The target is an acetyltransferase from Pseudomonadota.

Target sequence: MSDMSLDLRRSPAQLDDACLDGLADVLFGCVSGGASVSFVEPFTREDARRFFEQKVAPSVASGDSDLLLAVVEGRIAGTVQLACDTPPNQPHRADVRKLLVHPNFRRRGIAEALMREVERLAHERGRSLITLDTREGDSAEQLYLKLGYQILGRIPAYANHPQSGEPEGCTFFYKVLASPGS

Starting binder sequence: SNFDDFLAGFEGFSDAERRRFLEAMLDFLQERLEAVRENRGLSAEQRAEAERAIRDIMAAFEEELAQMQ

Backbone model:
């Protein structure tokens, strides 16, 4: 199906139940597929909802983080966070966290669209240095390289696989958004 | 090593801008080093390997900063 009605939205400061449920479905779907999202077993749909309600929603409400939503035909298909809670001596850095696309919505350019929008948001926030990481060998590595991210390094045994519990390496990336001489 | 490729992301920036970005990256790496140290799920060998990997990256950035003086 080539009919892509992708709608990129910045979440409201207060996340309602429908939004939390939709985000939980995305995260639970990704974790069930083995995505590198730093959660331990057992991980349920209610655990996924609790993560957004207890960790993400307060950060969004405070303005410490921004949450982007990709909506396809009224359903949340993907999400990404821009975390600006960096130390005071790093006012120009932000982390991109939890780039997630529900498995049923993959191969539609949603992850790329979310990343391009999060970079625009980072620029808007005065954050010219983006950092992020993903499980070593995850398909997201190729997306980040395509988007001009540089490999900072690979760190073995950095995090545990969400299903097996085995330690895995993570690849860390960075990208500088600021133009020289401006 | 891929150090030249690694620095490509800073190409075209002034020395002051590059210093600021490299210092931010060192602070970011220090945060990751502390996270590894606090991860009780790692064996001593796994923790040491992860710490060494982080410190090797930091050393490359520290060398670059030193050469900018």
């Amino acid at each position: 199906m080539s009919d892509m009605s992708l709608d990129l939205r910045r979440s409201p400061a207060q996340l309602d139940d429908a939004c939390l449920d939709g985000l939980a479905d995305v995260l639970f779907g990704c974790v069930s597929g083995g995505a590198s999202v730093s959660f331990v077993e057992p991980f349920t749909r209610e655990d996924a909802r609790r993560f957004f309600e207890q960790k993400v929603a307060p950060s969004v409400a405070s303005g410490d983080s921004d949450l982007l939503l990709a909506v396809v035909e009224g359903r949340i298909a993907g999400t990404v966070q821009l975390a600006c809670d960096t130390p005071p001596n790093q006012p120009h850095r932000a982390d991109v966290r939890k780039l997630l696309v529900h498995p049923n919505f993959r191969r539609r350019g949603i992850a790329e669209a979310l990343m391009r929008e999060v970079e625009r948001l980072a620029h808007e926030r005065g954050r010219s240095l983006i950092t992020l990481d993903t499980r070593e060998g995850d398909s997201a590595e190729q997306l980040y390289l395509k988007l001009g991210y540089q490999i900072l390094g690979r760190i073995p045994a950095y995090a545990n696989h969400p299903q097996s519990g085995e330690p895995e390496g993570c690849t860390f990336f960075y990208k500088v958004l600021a133009s020289p001489g401006s | 090593s891929n150090f030249d490729d690694f620095l490509a992301g800073f190409e075209g920036f002034s020395d002051a801008e590059r210093r600021r970005f490299l210092e931010a990256m060192l602070d970011f790496l220090q945060e990751r080093l502390e996270a590894v140290r606090e991860n009780r799920g790692l064996s001593a060998e796994q923790r040491a390997e992860a710490e060494r990997a982080i410190r090797d990256i930091m050393a490359a950035f520290e060398e670059e900063l030193a050469q900018m003086q």

All structures and binding effects described here are computed predictions, not measurements.

## Round 1: G12D, F21N, A35V

Together, the binder substitutions G12D, F21N and A35V give much higher predicted affinity, and this variant becomes the template, the design that further substitutions build on. In helix 2, N21 trades phenylalanine's packing against target H92, S128 and V176 for a hydrogen bond to H92, while V35 rests on target Y158, which alanine hardly reaches. Loop residue D12 makes no lasting contact. The helix 2 changes are the likelier contributors, though this round cannot separate them.

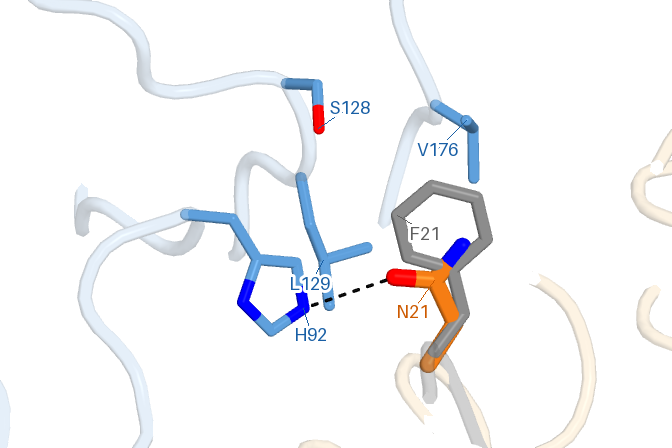
F21N beside target H92, S128, L129 and V176, with the old side chain gray, the new one orange and target residues blue. Here and below, any dashes link polar atoms that lie close in one sampled model; the text counts only contacts that most of the models share.

## Round 2: F13W

F13W leaves predicted affinity about the same, so the template stands. Either ring at this loop position lies against target V176, and binder F10 loses its own contact with that valine. The larger ring finds no additional partner.

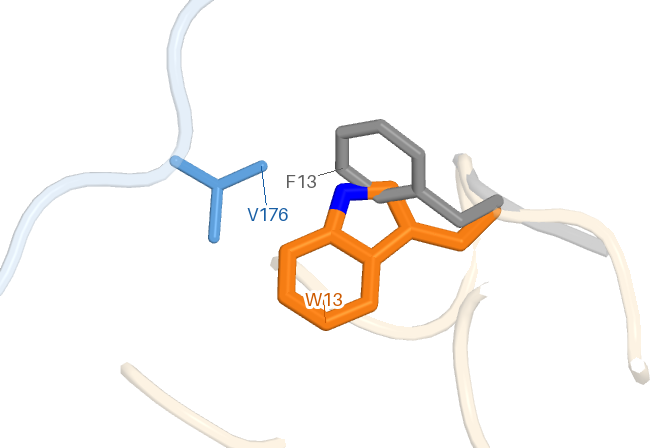
F13W beside target V176.

## Round 3: N2F

With N2F, predicted affinity is essentially unchanged, and the template keeps asparagine. This residue at the start of helix 1 shifts from target I151 to L152 and G153, apparently an even exchange.

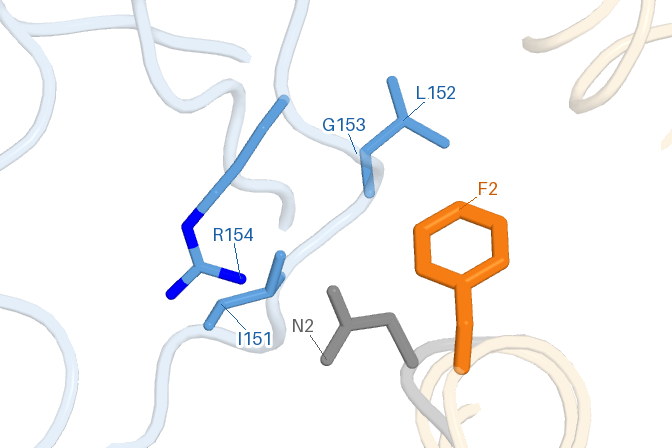
N2F near target I151, L152, G153 and R154.

## Round 4: A24H, D27H, E49W

A24H, D27H and E49W make predicted affinity much lower and are dropped. In helix 2, H24 adds contact with target H92, and H27 adds packing against target N89 and Q90. W49, in helix 3, stays on target P156. Binder N21, however, loses its hydrogen bond to target H92, so the histidines may crowd this target loop despite touching more of it.

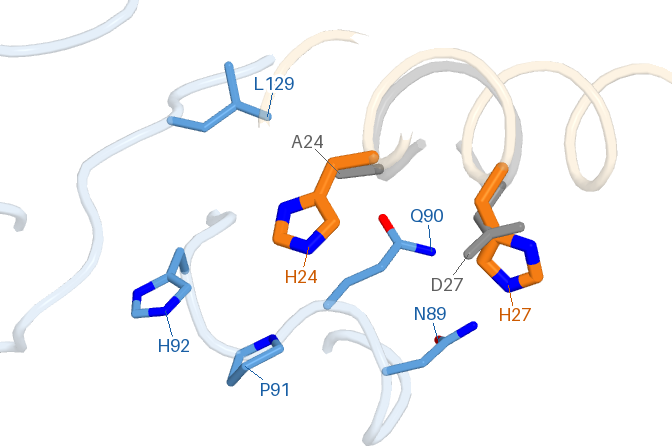
A24H and D27H near target N89, Q90, P91 and H92.

## Round 5: R32L

R32L yields higher predicted affinity and enters the template. This helix 2 residue gives up a hydrogen bond to target Y158 but still sits against Y158 and F172. Leucine plausibly suits these aromatic rings because it covers them without burying a charge. Helix 1 contacts also shift, and binder G9 gains a backbone hydrogen bond to target Y174.

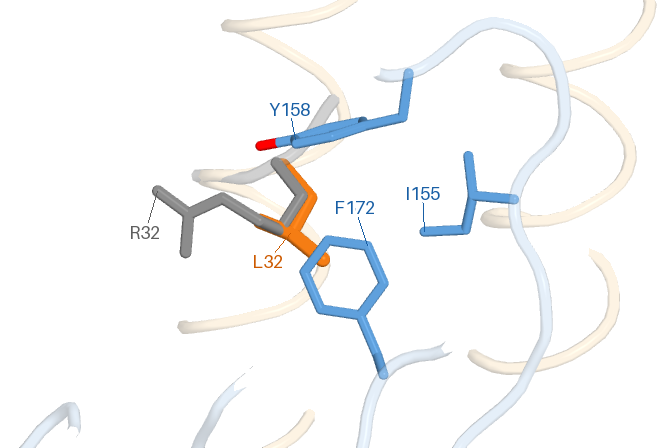
R32L beside target I155, Y158 and F172.

## Round 6: R20E, L29P, I57V

With R20E, L29P and I57V, predicted affinity is far lower, and the template is retained. E20 loses arginine's hydrogen bond and packing with target H92. In helix 3, the shorter V57 only grazes target L152, whereas isoleucine covers L152 and G153. Proline, which lacks a backbone NH, may also distort helix 2. Any of the three could be costly.

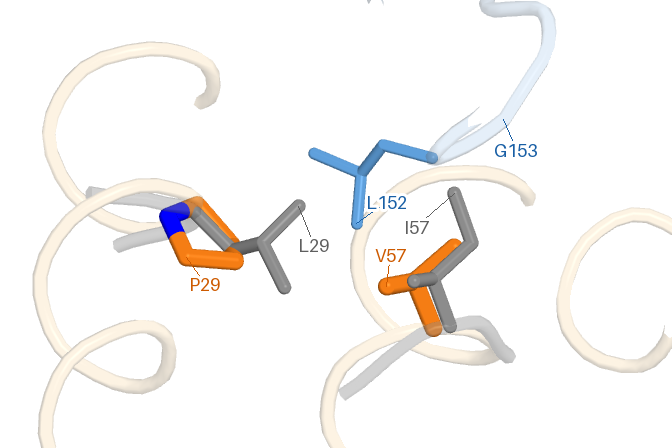
I57V and L29P near target L152 and G153.

## Round 7: N21F

The reversion N21F gives lower predicted affinity, so asparagine stays. Phenylalanine lies against target L129, Y174 and V176, but the hydrogen bond to target H92 disappears, as does the one between binder G9 and target Y174. This single substitution suggests that a small polar residue fits here better than a ring, which may displace helix 1.

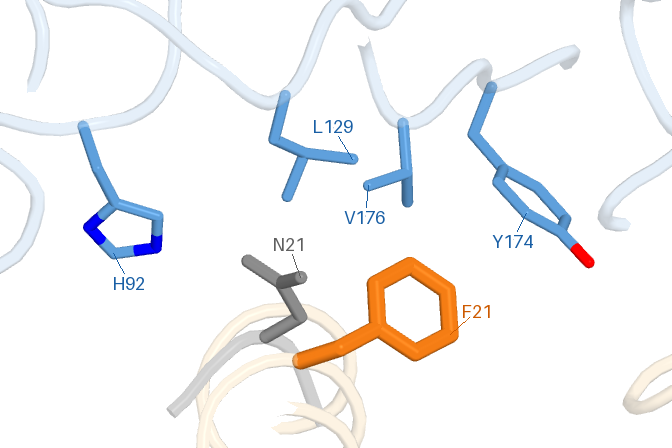
N21F among target H92, L129, Y174 and V176.

## Round 8: N21I, F28V, Q46M

Combining N21I, F28V and Q46M sends predicted affinity much lower; none is kept. From the middle of helix 2, F28 spans target R93, T131, L152 and F172, while valine reaches only R93, probably leaving a gap. I21 touches target V176 but cannot hydrogen-bond to H92. M46, in helix 3, adds contact with target P167, which evidently does not compensate.

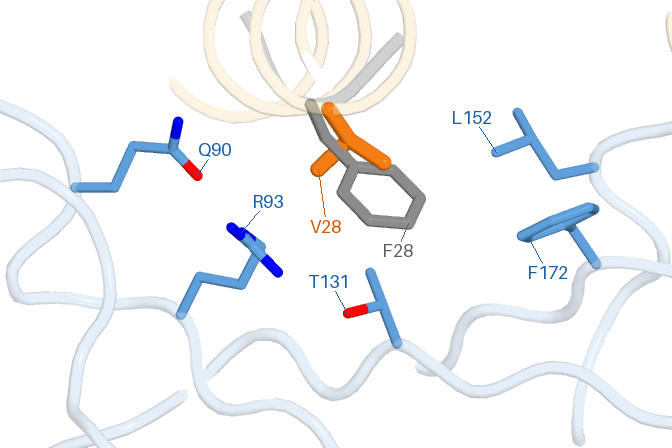
F28V facing target R93, T131, L152 and F172.

## Round 9: E17H, M25I, A50I

For E17H, M25I and A50I, predicted affinity is much lower than for the template, which remains in place. In helix 2, branched I25 keeps target L152 and Y174 but misses L129 and T131, which flexible methionine reaches. I50 makes new contacts from helix 3 with target I155, A157 and Y158, and H17 has no stable partner. Lost reach at 25 or excess bulk at 50 could explain the result.

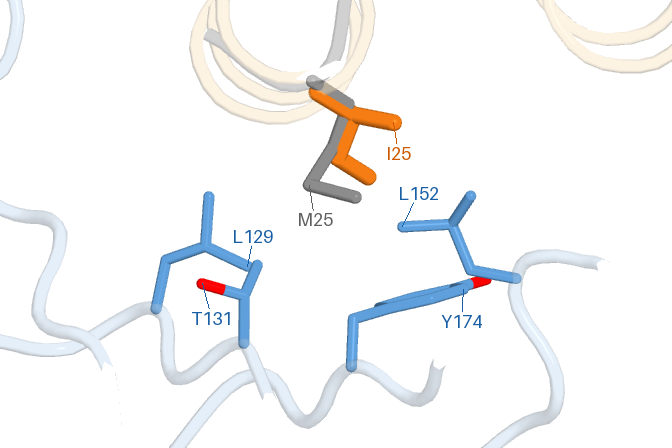
M25I facing target L129, T131, L152 and Y174.

## Round 10: D5N, G9S, F10L

D5N, G9S and F10L, all in helix 1, bring higher predicted affinity and join the template. S9 trades glycine's backbone hydrogen bond to target Y174 for contact with V176. L10 keeps target V176 but leaves Y174, against which binder F6 now settles, and N5 only brushes the target. The helix may fit better overall, even though binder N21 loses its bond to target H92, but no single substitution can take the credit.

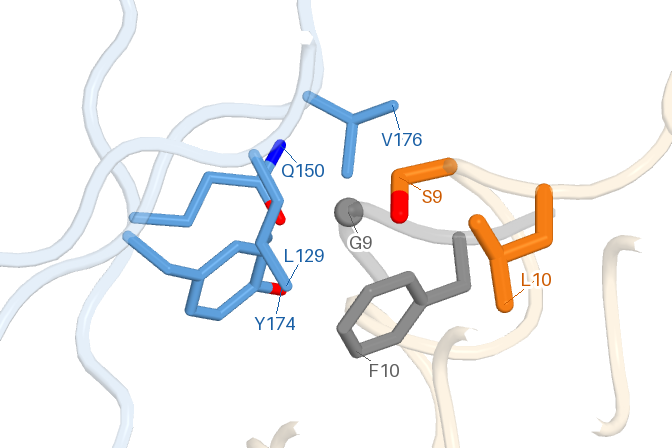
G9S and F10L near target L129, Q150, Y174 and V176.

## Round 11: N21R, D27E, E49R

N21R, D27E and E49R result in lower predicted affinity and are set aside. R21 hydrogen-bonds to target S128, E27 bonds to target N89 and Q90, and R49 remains on target P156. Meanwhile R21 takes over the contact with target H92 from binder R20. Exposed hydrogen bonds compete with water, so the new ones may be worth too little to offset that rearrangement.

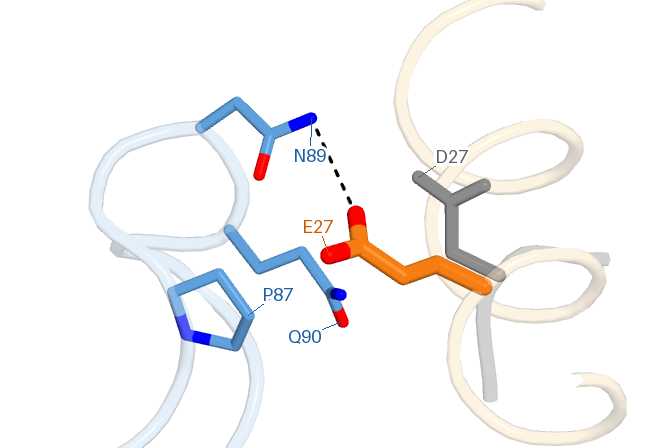
D27E beside target P87, N89 and Q90.

## Round 12: N2F, E49R, I57M

After N2F, E49R and I57M, predicted affinity is about level, and the template does not change. F2 extends onto target L152 and G153, and M57 adds target I155. R49 holds target P156, while binder A53 loses it. Since E49R is tolerated here, N21R or D27E seems the likelier liability in round 11.

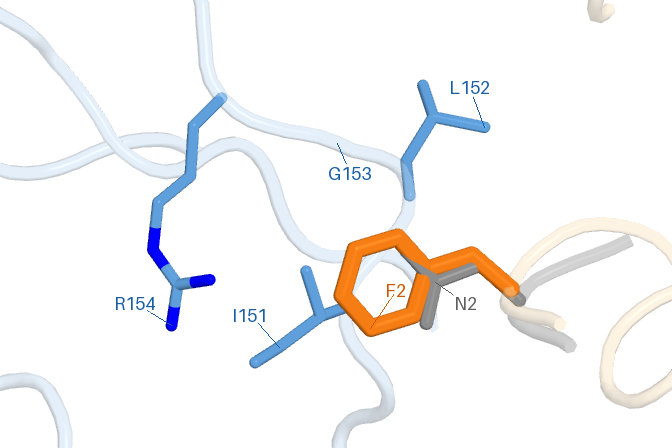
N2F alongside target I151, L152, G153 and R154.

## Round 13: R20E, F28W, L32F

The variant carrying R20E, F28W and L32F has lower predicted affinity and is not adopted. The larger side chains keep their old partners, with W28 adding target L132 and F32 adding target D133. E20 nearly loses target H92. That loss echoes round 6, although crowding by the two rings is also plausible.

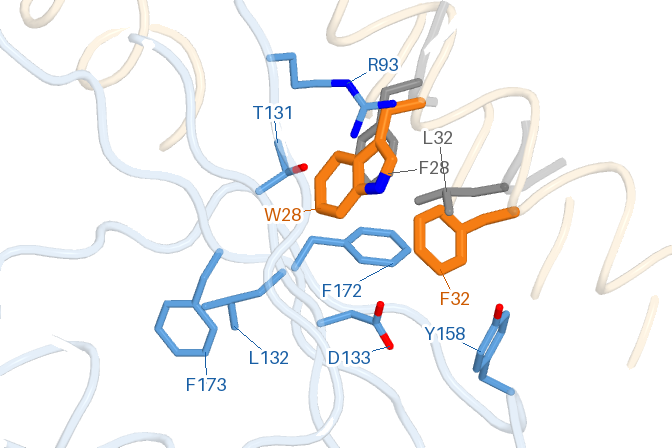
F28W and L32F near target R93, T131, L132, D133, Y158 and F172.

## Round 14: M25E, D27N, L42F

M25E, D27N and L42F leave predicted affinity far lower, and the template holds. The binder cannot be placed reliably on the target, so its new contacts are unknown. In the template, M25 occupies a largely nonpolar patch, loop residue L42 rests on target A157 and P167, and D27 is peripheral. The cost of burying a charge at 25 is a reasonable but unproven explanation.

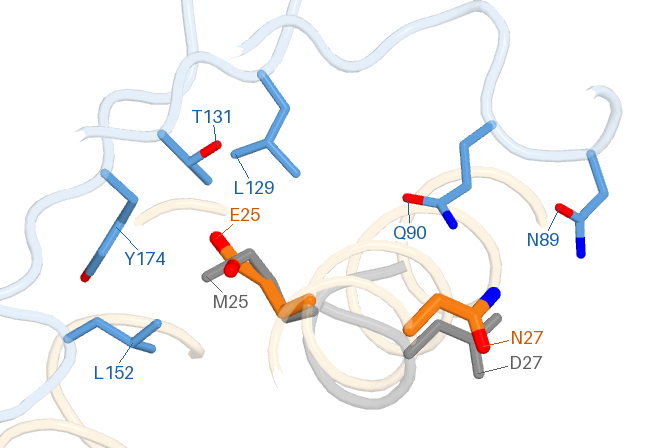
M25E and D27N with target N89, Q90, L129, T131, L152 and Y174.

## Round 15: F13I

F13I alone makes predicted affinity much lower, so phenylalanine remains. Isoleucine fails to maintain the loop's contact with target V176. Given that tryptophan is tolerated in round 2, this position appears to need the reach or flat face of an aromatic ring.

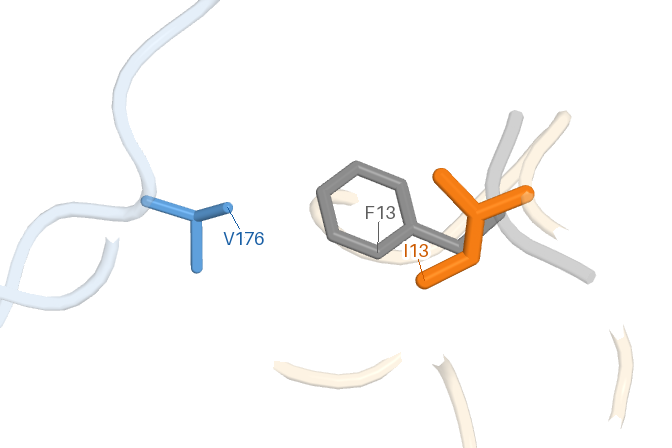
F13I beside target V176.

## Round 16: L10Y

With L10Y, predicted affinity is lower, and the template keeps leucine. Tyrosine loses contact with target V176, although binder N21 regains its hydrogen bond to target H92. Both leucine and phenylalanine can reach that valine from here, so the difficulty may be tyrosine's hydroxyl rather than its ring.

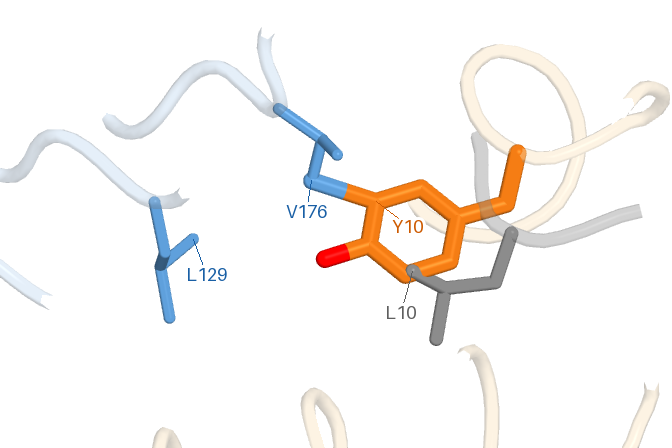
L10Y near target L129 and V176.

## Round 17: F6W, D27G, I57K

F6W, D27G and I57K produce much lower predicted affinity and are discarded. W6 preserves the contacts with target Y174 and adds V176. K57 replaces packing against target L152 and G153 with a hydrogen bond to the L152 backbone, bringing a charge near a nonpolar surface. G27 scarcely meets the target, but glycine may loosen helix 2. The individual costs remain unresolved.

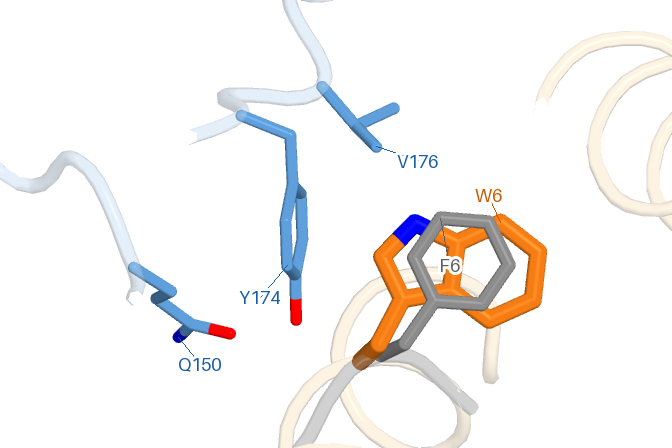
F6W beside target Q150, Y174 and V176.

## What the target wants

The best design is the template from round 10, carrying D5N, G9S, F10L, G12D, F21N, R32L and A35V. Its predicted affinity is much higher than that of the starting binder, and its interface is modelled with confidence.

Final binder sequence: SNFDNFLASLEDFSDAERRRNLEAMLDFLQELLEVVRENRGLSAEQRAEAERAIRDIMAAFEEELAQMQ

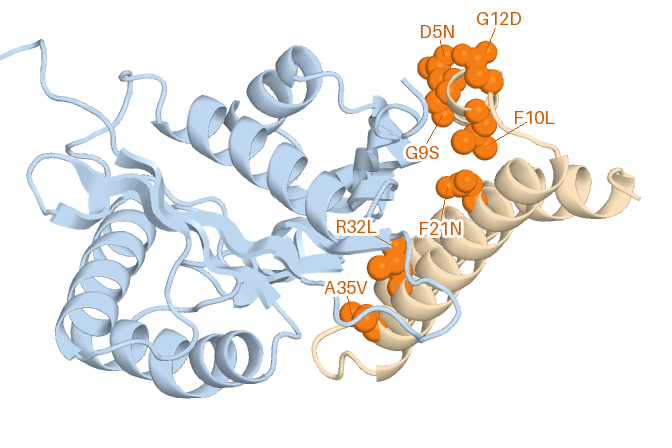
The final complex, with the target pale blue, the binder pale orange and side chains that differ from the start as orange spheres.

The predictions favor a closely fitted nonpolar face over the target's strands. At its center, binder M25 and F28 together cover target L129, T131, L152, F172 and Y174. On one side, binder L32, V35 and V36 meet target Y158, while binder I54, I57 and F61 follow the target strand from L152 to I155. On the other, binder F6 holds target Y174, and L10 and an aromatic residue at 13 cover target V176. At the polar edge, binder R20 contacts target H92, binder E31 forms a salt bridge with target R93, and asparagine is preferred to phenylalanine at 21.

Single substitutions argue against isoleucine at 13, tyrosine at 10 and arginine at 32. Less directly, the combinations warn against shorter or charged residues at 25 and 57, a small residue at 28, glutamate at 20, and proline or glycine within helix 2. Extra contacts from larger side chains often leave predicted affinity level or lower, so fit appears to matter more than added bulk.